Q: The target is an XRE family transcriptional regulator from Staphylococcus, possibly a single domain of it, and the binder is an antibody Fv.
Target: MTQKSARKIFSENLLSLLHQKGIDQKQLAMDLGISPASVTHWIKENKYPRIGKIEEIAEYFNVPMSRLTQDQSKTEINQQDTIAAHFDKDGLTEDEIEEVNKFIEWVKNRDK
Starting design, VH and VL, each numbered sequentially: VH: EVQLVESGGGLVQPGGSLRLSCAASEFTFGDSPMSWVRQAPGKGLEWVSVIDDDGSTNYADSVKGRFTISRDSSKNTLYLQMNSLRAEDTAVYYCARSFLPRYFRYWGQGTLVTVSS VL: DIQMTQPPSPLFASVGDRVTITCRASQSISDLLAWYQQKPGKAPKLLIYKASSLASGVPSRFSGSGSETEFTLTISSLQPDDFATYYCQQGLNLPYTFGQGTKVEIK

Modelled complex:
């Protein structure tokens, strides 16, 4: 069984959104106010954006974060609204997983 | 929902100093640039300073050499050290988090600095 | 520095009116313009970015248009909550600069 890495999932989702919006990577970089190299690194699966950047990208495209972080090819029968279900962690570094886990715990505890 | 809270404002004599703080929640997008924006009483908005996510800083000409922006990531806090204060520095000071780094998406409630001449 | 000019305040309007606020840049800023709403005693609130993109959570009666040097914020049907001061802001170059504000007041 093969799994897509988190970086591949993000790359595929970002490319899909670029196609839907009709813009290229250069225009995205300009609109996000970042270097084209940063966008290239995400598309080439060399880096994974920090959570705050993912939220900005999601707002830019007017989509939920899960549209960027979750494999869109999977069939979702039980739509769970937990933040943990929005993140595939396969292939992330130890530091990246720690950030994701801290964010998930922060969201869980925000409304207590 | 409060994400940014400024503090440290107050009354100060010309030539004096103050340090403003802006406390952010742990996940108020700590990898985005942070700015200070001020508003003199009854006046419009003026950008003051920014610190980028790589630590680079920029200042409005009116405050260069007198103000220093800094960030302590371990405390999730933005600072503005204001020295050699002048009457024209009297304003409500807002901290703001950048969005697509050129726009200001999240703002604190502001803290009032009064420099009496 | 890029100067941003808004019409003199106040702008008088009634609930239900279509309200148009203009903003002019001293040089081309492409579409790198934001609109903010501010009520007394409150922080500004982002309404529009990139000239015409509606920020998350902002009512659809707000819209933006324009490019280069001429920009417009439109409120299609003014609501009681919309009496406020509106600022435009250029995001092309530091220092980021704001218009002087346009206050929308009840007629």
């Amino acid at each position: 069984m093969t799994q897509k890495s988190a970086r591949k999932i993000f790359s595929e989702n970002l490319l899909s959104l670029l196609h839907q919006k009709g813009i290229d990577q250069k225009q995205l970089a300009m609109d996000l106010g970042i270097s084209p190299a940063s966008v290239t690194h995400w598309i080439k699966e060399n880096k994974y954006p920090r959570i705050g950047k993912i939220e900005e990208i999601a707002e830019y495209f007017n989509v939920p974060m899960s549209r960027l972080t979750q494999d869109q090819s999977k069939t979702e029968i039980n739509q769970q609204d937990t933040i943990a279900a929005h993140f595939d962690k396969d292939g992330l570094t130890e530091d990246e997983i720690e950030e994701v886990n801290k964010f998930i715990e922060w969201v869980k505890n925000r409304d207590k | 929902e409060v994400q940014l809270v400024e503090s440290g404002g107050g009354l100060v004599q010309p030539g004096g100093s103050l340090r403003l703080s802006c406390a952010a929640s742990e996940f108020t997008f700590g990898d985005s640039p942070m700015s200070w924006v001020r508003q003199a009483p009854g006046k419009g908005l003026e950008w003051v300073s920014v610190i980028d996510d790589d630590g680079s800083t920029n200042y409005a000409d009116s405050v260069k050499g007198r103000f220093t922006i800094s960030r302590d990531s371990s405390k999730n806090t933005l600072y503005l050290q204001m020295n050699s204060l002048r009457a024209e520095d009297t304003a409500v000071y807002y901290c703001a988090r950048s969005f697509l780094p050129r726009y200001f998406r999240y703002w604190g409630q502001g803290t009032l600095v009064t420099v009496s001449s | 520095d890029i100067q941003m000019t808004q019409p003199p305040s106040p702008l008088f309007a009634s609930v239900g009116d279509r309200v148009t606020i203009t903003c002019r840049a001293s040089q081309s800023i492409s579409d790198l313009l934001a609109w903010y709403q501010q009520k007394p005693g409150k922080a500004p609130k982002l309404l529009i970015y990139k000239a015409s993109s509606l920020a998350s959570g902002v009512p659809s009666r707000f819209s933006g248009s324009g490019s280069e040097t001429e920009f417009t914020l439109t409120i299609s049907s003014l609501q009681p909550d919309d009496f406020a001061t509106y600022y435009c802001q250029q995001g092309l170059n530091l220092p980021y600069t704001f218009g002087q504000g346009t206050k929308v007041e009840i007629k």
No one has measured binding here; the structures and the effects of every replacement are a prediction model's output. The first round is L100Y in VH, in the middle of CDR-H3. How does it fare?

A: It is predicted to bind much more weakly, so Leu100 stays. Leu100 packs against the target's Leu32, a greasy contact between two aliphatic side chains. With Tyr100, the model no longer places the residue with any confidence. The contacts don't show why, since tyrosine could in principle pack there too.

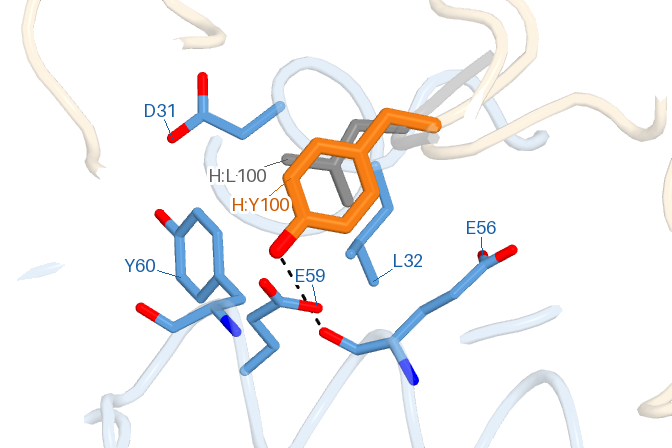
VH L100Y, with the old side chain in gray, the new one in orange and the target's Asp31, Leu32, Glu56, Glu59 and Tyr60 in blue. These views use one predicted model apiece and draw its polar contacts as dashes; a bond that most other predictions lack is treated as absent in the text.

Q: The next round moves one residue along CDR-H3, to P101N in VH. What does asparagine do there?

A: It is predicted to bind far better, and it is carried forward. Pro101 only packs on the target's Gly33. Asn101 keeps that packing and adds a side-chain hydrogen bond to the backbone of Gly33. Proline's side chain has no polar group to offer, so the new bond may help, though losing a rigid proline could matter as well.

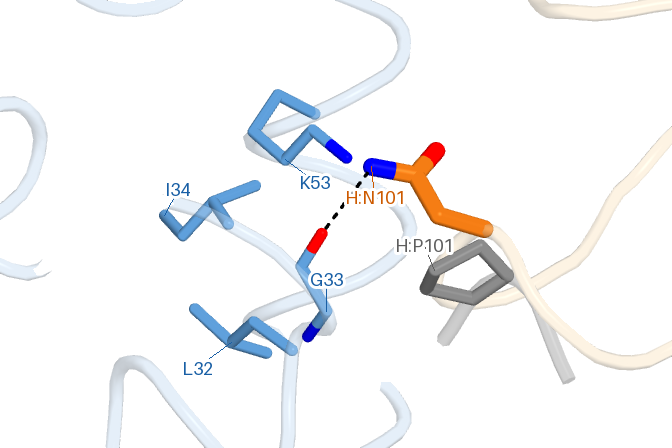
VH P101N beside the target's Leu32, Gly33, Ile34 and Lys53.

Q: With Asn101 in place, position 100 is tried again, this time as L100W in VH. Does the larger aromatic ring change anything?

A: It is predicted to be harmless, neither better nor worse, so Leu100 remains. In the best design so far, Leu100 packs on the target's Leu32 and its backbone hydrogen-bonds to Glu56. Trp100 packs on Leu32, Glu56 and Tyr60, and its side chain bonds to the backbone of Glu56. VH Arg102 also gains a bond to the backbone of the target's Asp31. Why these extra contacts bring no predicted gain is not clear from the model.

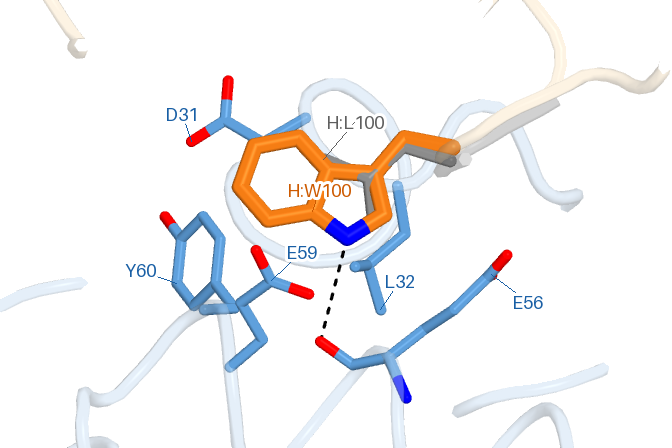
VH L100W beside the target's Asp31, Leu32, Glu56, Glu59 and Tyr60.

Q: Now N101L in VH, which puts a greasy side chain where the asparagine sits. What is the outcome?

A: The prediction barely moves, and Asn101 is kept. Leu101 still packs on the target's Gly33 but cannot make the side-chain hydrogen bond. VH Arg102 loses its bond to the backbone of Met30, while VH Asp31 now packs on the target's Arg50 and VH Ser32 bonds to Glu56. Since leucine does about as well, the asparagine's hydrogen bond is probably not the whole reason it outdoes proline.

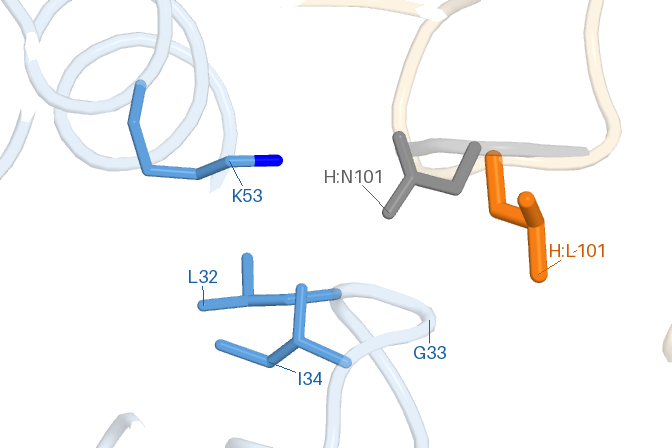
VH N101L beside the target's Leu32, Gly33, Ile34 and Lys53.

Q: The following round is R102N in VH, the next residue of CDR-H3. How much does the arginine matter?

A: A great deal, it seems: the replacement is predicted to be very harmful, and Arg102 stays. Its side chain hydrogen-bonds to the backbone of the target's Met30. Asn102 is left with only marginal contact with Met30 and Gly33, probably because its side chain is much shorter. Elsewhere, VH Phe27 stops packing on the target's Phe103, and a new backbone bond from VH Gly30 to Glu99 does not make up for the losses.

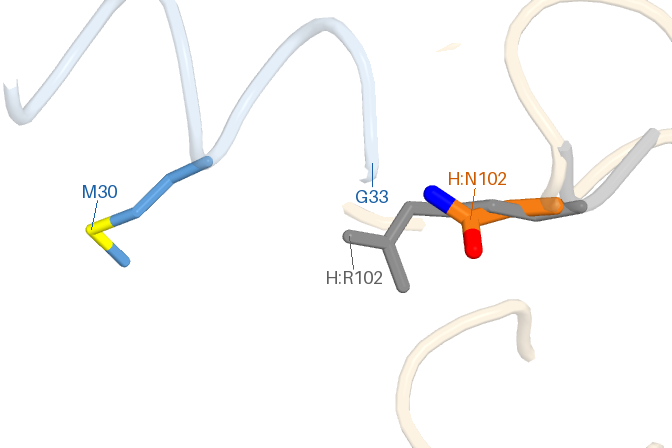
VH R102N beside the target's Met30 and Gly33.

Q: Near the start of CDR-H3 is Phe99. What happens with F99L in VH?

A: It is predicted to bind far worse, and Phe99 is retained. The phenylalanine packs on two target glutamates, Glu56 and Glu59; Leu99 reaches only Glu56. Leucine is still hydrophobic, so the likely shortfall is the size and flat aromatic surface of the lost ring.

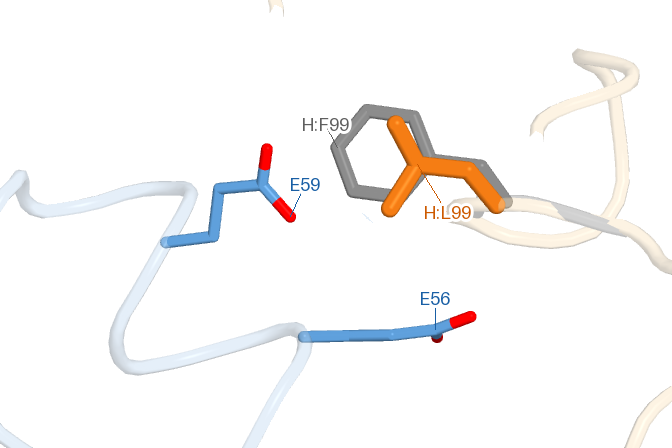
VH F99L beside the target's Glu56 and Glu59.

Q: E26M in VH turns to CDR-H1, replacing a charged residue with a greasy one. Does that pay?

A: It is predicted to make no real difference, so Glu26 stays. Both side chains pack on the target's Trp106. The one recorded loss is the packing of VH Phe27 on the target's Phe103. Keeping the main contact may be why the swap is tolerated.

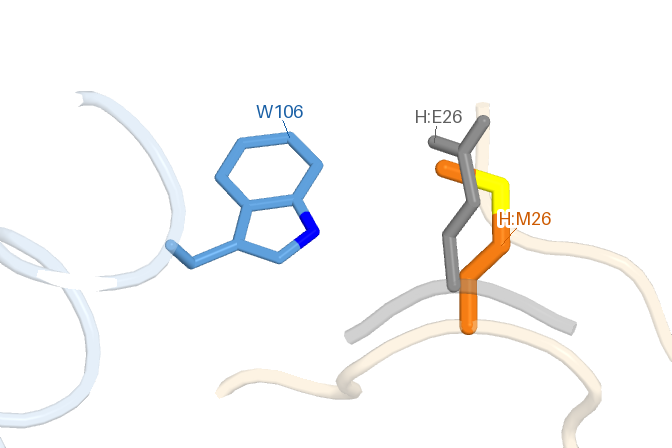
VH E26M beside the target's Trp106.

Q: Position 99 comes up again with F99N in VH, a small polar side chain in place of the ring. What is predicted?

A: Much weaker binding, so Phe99 remains. The packing on the target's Glu56 and Glu59 has no dependable replacement, because the model cannot settle on a position for Asn99. Asparagine offers neither the bulk nor the aromatic surface of phenylalanine, which agrees with the result for leucine.

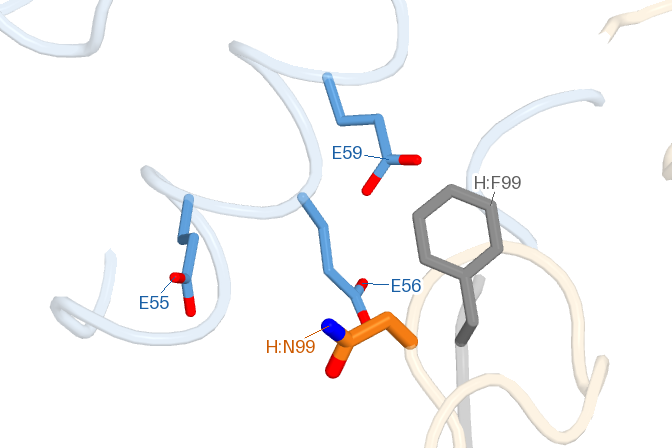
VH F99N laid onto the earlier design's pose, beside the target's Glu55, Glu56 and Glu59.

Q: The next round combines three replacements: F99T and L100R in VH, and S56R in CDR-L2 of VL. How does the set do?

A: Together they are predicted to be very harmful, and none is adopted. Before the change, Phe99 packs on the target's Glu56 and Glu59, Leu100 packs on Leu32 and bonds through its backbone to Glu56, and VL Ser56 makes a backbone hydrogen bond to Glu59. Afterwards, none of the three new residues has a reliable placement. Losing Phe99 could be enough, given the other variants there, but this round cannot separate the blame, so it says little about arginine at VH 100 or VL 56.

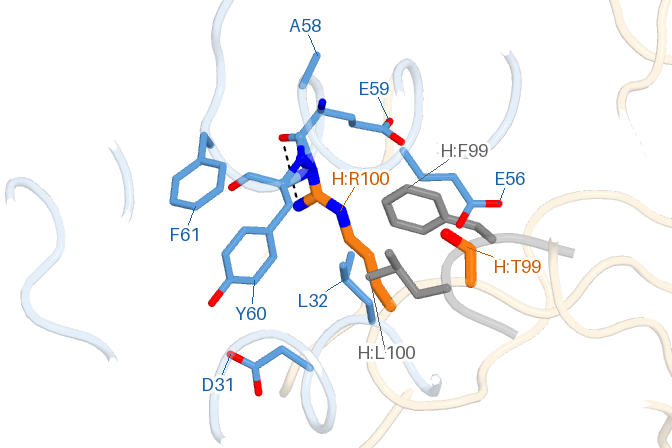
VH F99T and L100R beside the target's Asp31, Leu32, Glu56, Ala58, Glu59, Tyr60 and Phe61.

Q: L100Y in VH returns, now with Asn101 beside it instead of Pro101. Is the answer the same?

A: No. This time it is predicted to bind better, and Tyr100 is carried forward. It keeps the packing on the target's Leu32 and the backbone bond to Glu56, then adds packing on Glu56 and Tyr60 and side-chain hydrogen bonds to the backbone of both. In CDR-H1, Phe27 now packs on Ile51 and Glu99, and Thr28 on Ile51. Tyrosine can both pack and hydrogen-bond, which may suit this mixed surface. The neighbour at 101 is the only difference from the earlier attempt, so the effect appears to depend on it.

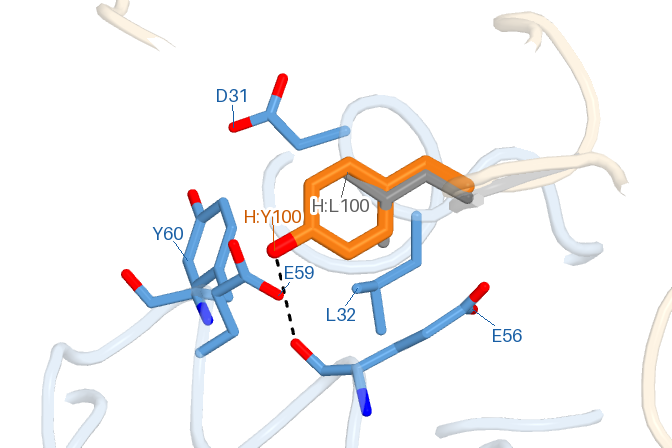
VH L100Y beside the target's Asp31, Leu32, Glu56, Glu59 and Tyr60.

Q: Back in CDR-H1, G30L in VH gives a bare glycine a bulky side chain. What follows?

A: It is predicted to bind more weakly, so Gly30 stays. Either residue only grazes the target's Arg50, so the leucine earns no useful contact of its own. The losses lie elsewhere: Phe27 no longer packs on Ile51, Thr28 no longer packs on Gly52, and Asn101 drops a hydrogen bond to Lys53. The added bulk may disturb the loop, though the contacts alone do not prove it.

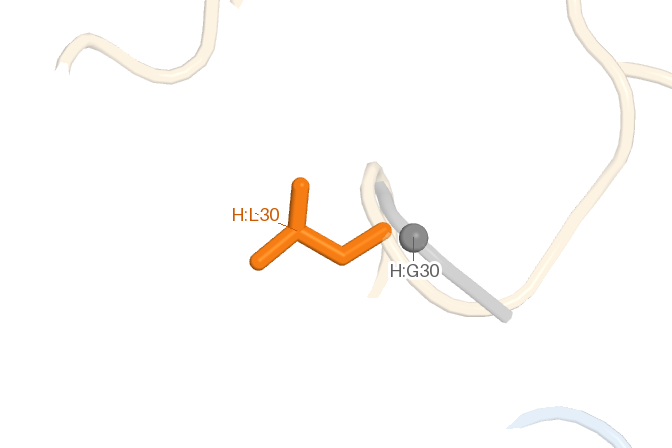
VH G30L, with no target residue close enough to be drawn.

Q: Another three-part round, all in VH: D31Y and S32Y in CDR-H1, and S98L at the start of CDR-H3. What is the verdict?

A: The trio is predicted to bind better, and all three are carried forward. Asp31 has a salt bridge with the target's Arg50 and a bond to the backbone of Gly52, but sits near the like-charged Glu99. Tyr31 gives those up and packs on Ile51 and Glu99. Ser32 hardly meets the target, whereas Tyr32 packs on Gly52 and hydrogen-bonds to Glu55. Position 98 has only slight contact with Glu56 before and after. Gly30 gains a backbone bond to Arg50 and Arg102 one to the backbone of Asp31, while Phe27 and Thr28 lose their packing on Ile51, and Phe27 its packing on Glu99. The round does not show which replacement deserves the credit.

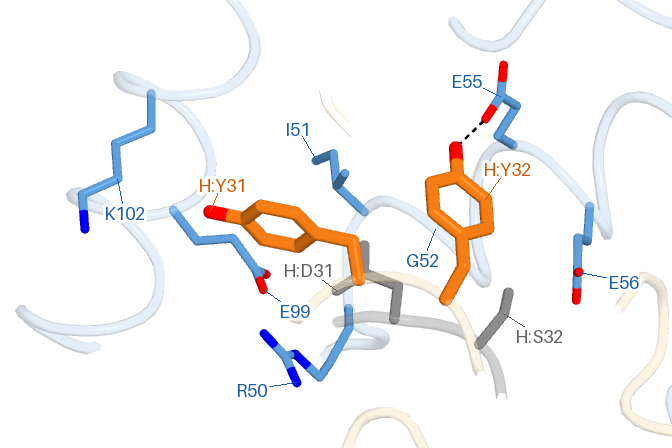
VH D31Y and S32Y beside the target's Arg50, Ile51, Gly52, Glu55, Glu56, Glu99 and Lys102.

Q: Y31S in VH then tests one of the new tyrosines alone. Is the ring needed?

A: Apparently not: the replacement is predicted to be neutral, and Tyr31 simply stays. The ring's packing on the target's Ile51 and Glu99 goes, but Ser31 hydrogen-bonds to the backbone of Gly52. One modest contact may stand in for the other.

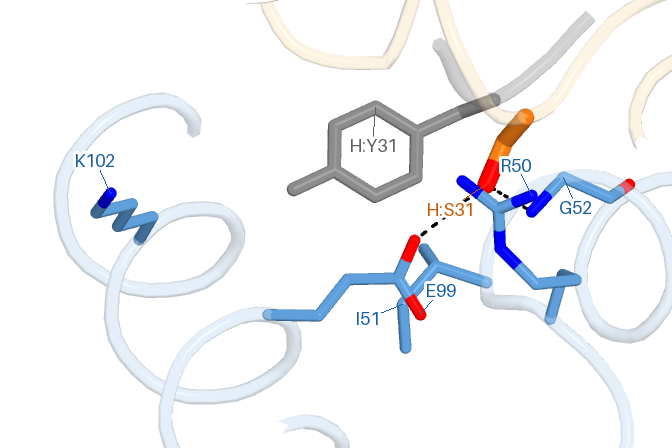
VH Y31S beside the target's Arg50, Ile51, Gly52, Glu99 and Lys102.

Q: And its neighbour, with Y32T in VH?

A: That is predicted to bind worse, so Tyr32 is kept. Thr32 only brushes Gly52 and loses the hydrogen bond to the target's Glu55. VH Arg97 forms a salt bridge with Glu55, but Gly30 loses its backbone bond to Arg50. Threonine is probably too small to replace what the tyrosine does.

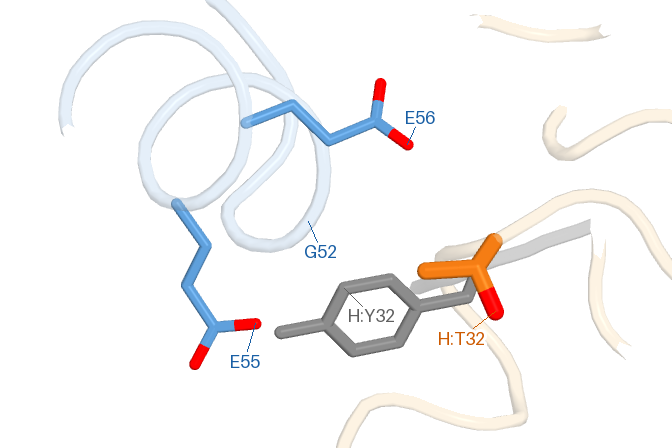
VH Y32T beside the target's Gly52, Glu55 and Glu56.

Q: R102V in VH revisits the arginine of CDR-H3, this time with a greasy residue. What is the effect?

A: Severe harm, according to the prediction, and Arg102 stays. Its side chain bonds to the backbone of the target's Met30 and Asp31; Val102 has no lasting contact with the target. A new bond from Asn101 to Lys53 does not rescue the design. Valine is short and nonpolar, so it cannot supply those hydrogen bonds.

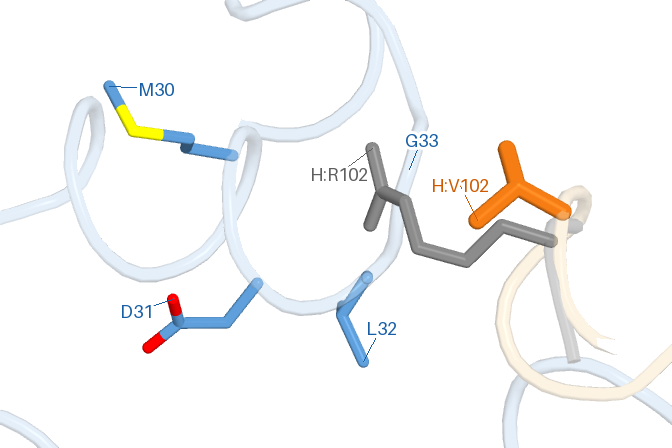
VH R102V beside the target's Met30, Asp31, Leu32 and Gly33.

Q: Next, three CDR-H3 replacements at once in VH: F99S, Y100W and R102Y. How do they fare?

A: They are predicted to bind far worse as a set, and all are dropped. Phe99's packing on Glu56 and Glu59, Tyr100's contacts with Leu32, Glu56 and Tyr60, and Arg102's bonds to Met30 and Asp31 all give way to residues the model cannot place reliably. Changes at 99 and 102 are costly on their own, so either might suffice, but the three are not separated here.

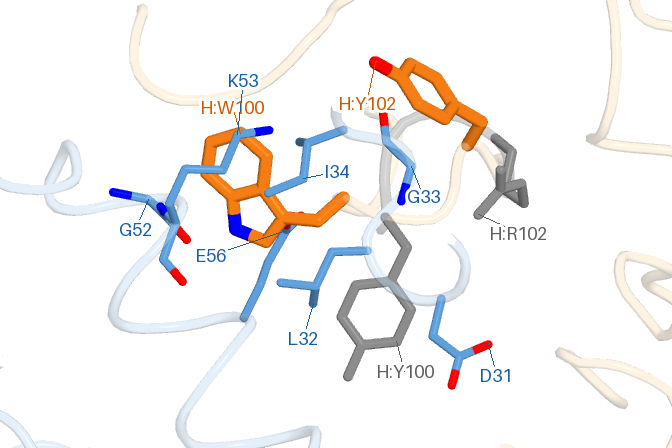
VH Y100W and R102Y laid onto the earlier design's pose, beside the target's Asp31, Leu32, Gly33, Ile34, Gly52, Lys53 and Glu56.

Q: Y32G in VH removes the side chain at 32 altogether. What does the model say?

A: It is predicted to bind more weakly, and Tyr32 remains. Gly32 has no steady contact with the target. Thr28 takes up packing and a hydrogen bond with Glu55, yet Gly30 loses its bond to Arg50 and Arg102 its bond to Asp31. As with threonine, the likeliest loss is the tyrosine's own contact with Gly52 and Glu55.

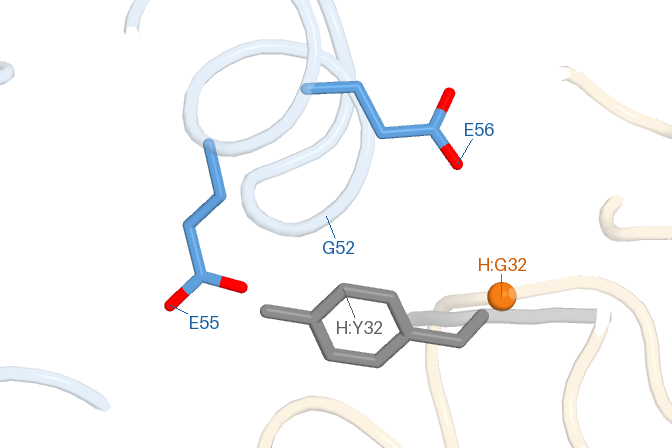
VH Y32G beside the target's Gly52, Glu55 and Glu56.

Q: Which design stands at the end, and how does it compare with the start?

A: It is the one carrying D31Y, S32Y, S98L, L100Y and P101N, all in VH, and it is predicted to bind far better than the starting design.
Final design, VH and VL: VH: EVQLVESGGGLVQPGGSLRLSCAASEFTFGYYPMSWVRQAPGKGLEWVSVIDDDGSTNYADSVKGRFTISRDSSKNTLYLQMNSLRAEDTAVYYCARLFYNRYFRYWGQGTLVTVSS VL: DIQMTQPPSPLFASVGDRVTITCRASQSISDLLAWYQQKPGKAPKLLIYKASSLASGVPSRFSGSGSETEFTLTISSLQPDDFATYYCQQGLNLPYTFGQGTKVEIK

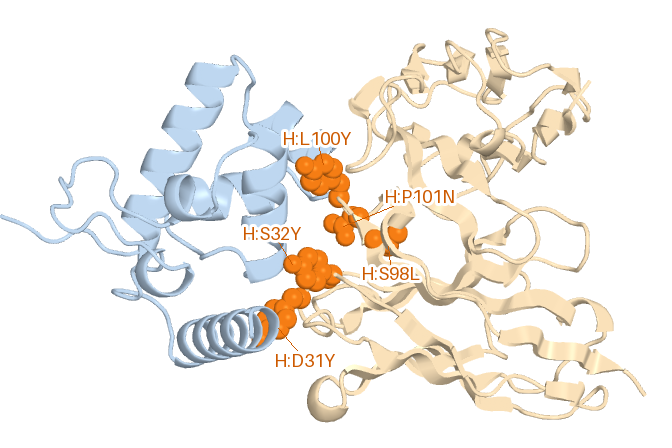
The whole final complex, with the target in pale blue, the binder in pale orange and the side chains that differ from the start as orange spheres.

Q: What, then, does this target want from a binder?

A: The predictions favor a CDR-H3 that does most of the work. Position 99 needs a large aromatic: phenylalanine packs on Glu56 and Glu59, and both leucine and asparagine are costly there. Position 102 needs arginine's reach to the backbone of Met30 and Asp31; asparagine and valine both fail. At 100, tyrosine looks best, but only with proline gone from 101, where asparagine and leucine score alike.

In CDR-H1, tyrosine at 32 is favored for Gly52 and Glu55, and small residues there are not. Position 31 accepts tyrosine or serine, and 26 accepts glutamate or methionine. Leucine at 30 is best avoided. The value of leucine at 98 is unknown, as it was never tried alone.

Charge complementarity also fits this acidic surface: VH Arg105 pairs with Glu59 and VL Lys50 with Asp31. Neither was varied, so keeping them is a sensible inference, not a tested lesson.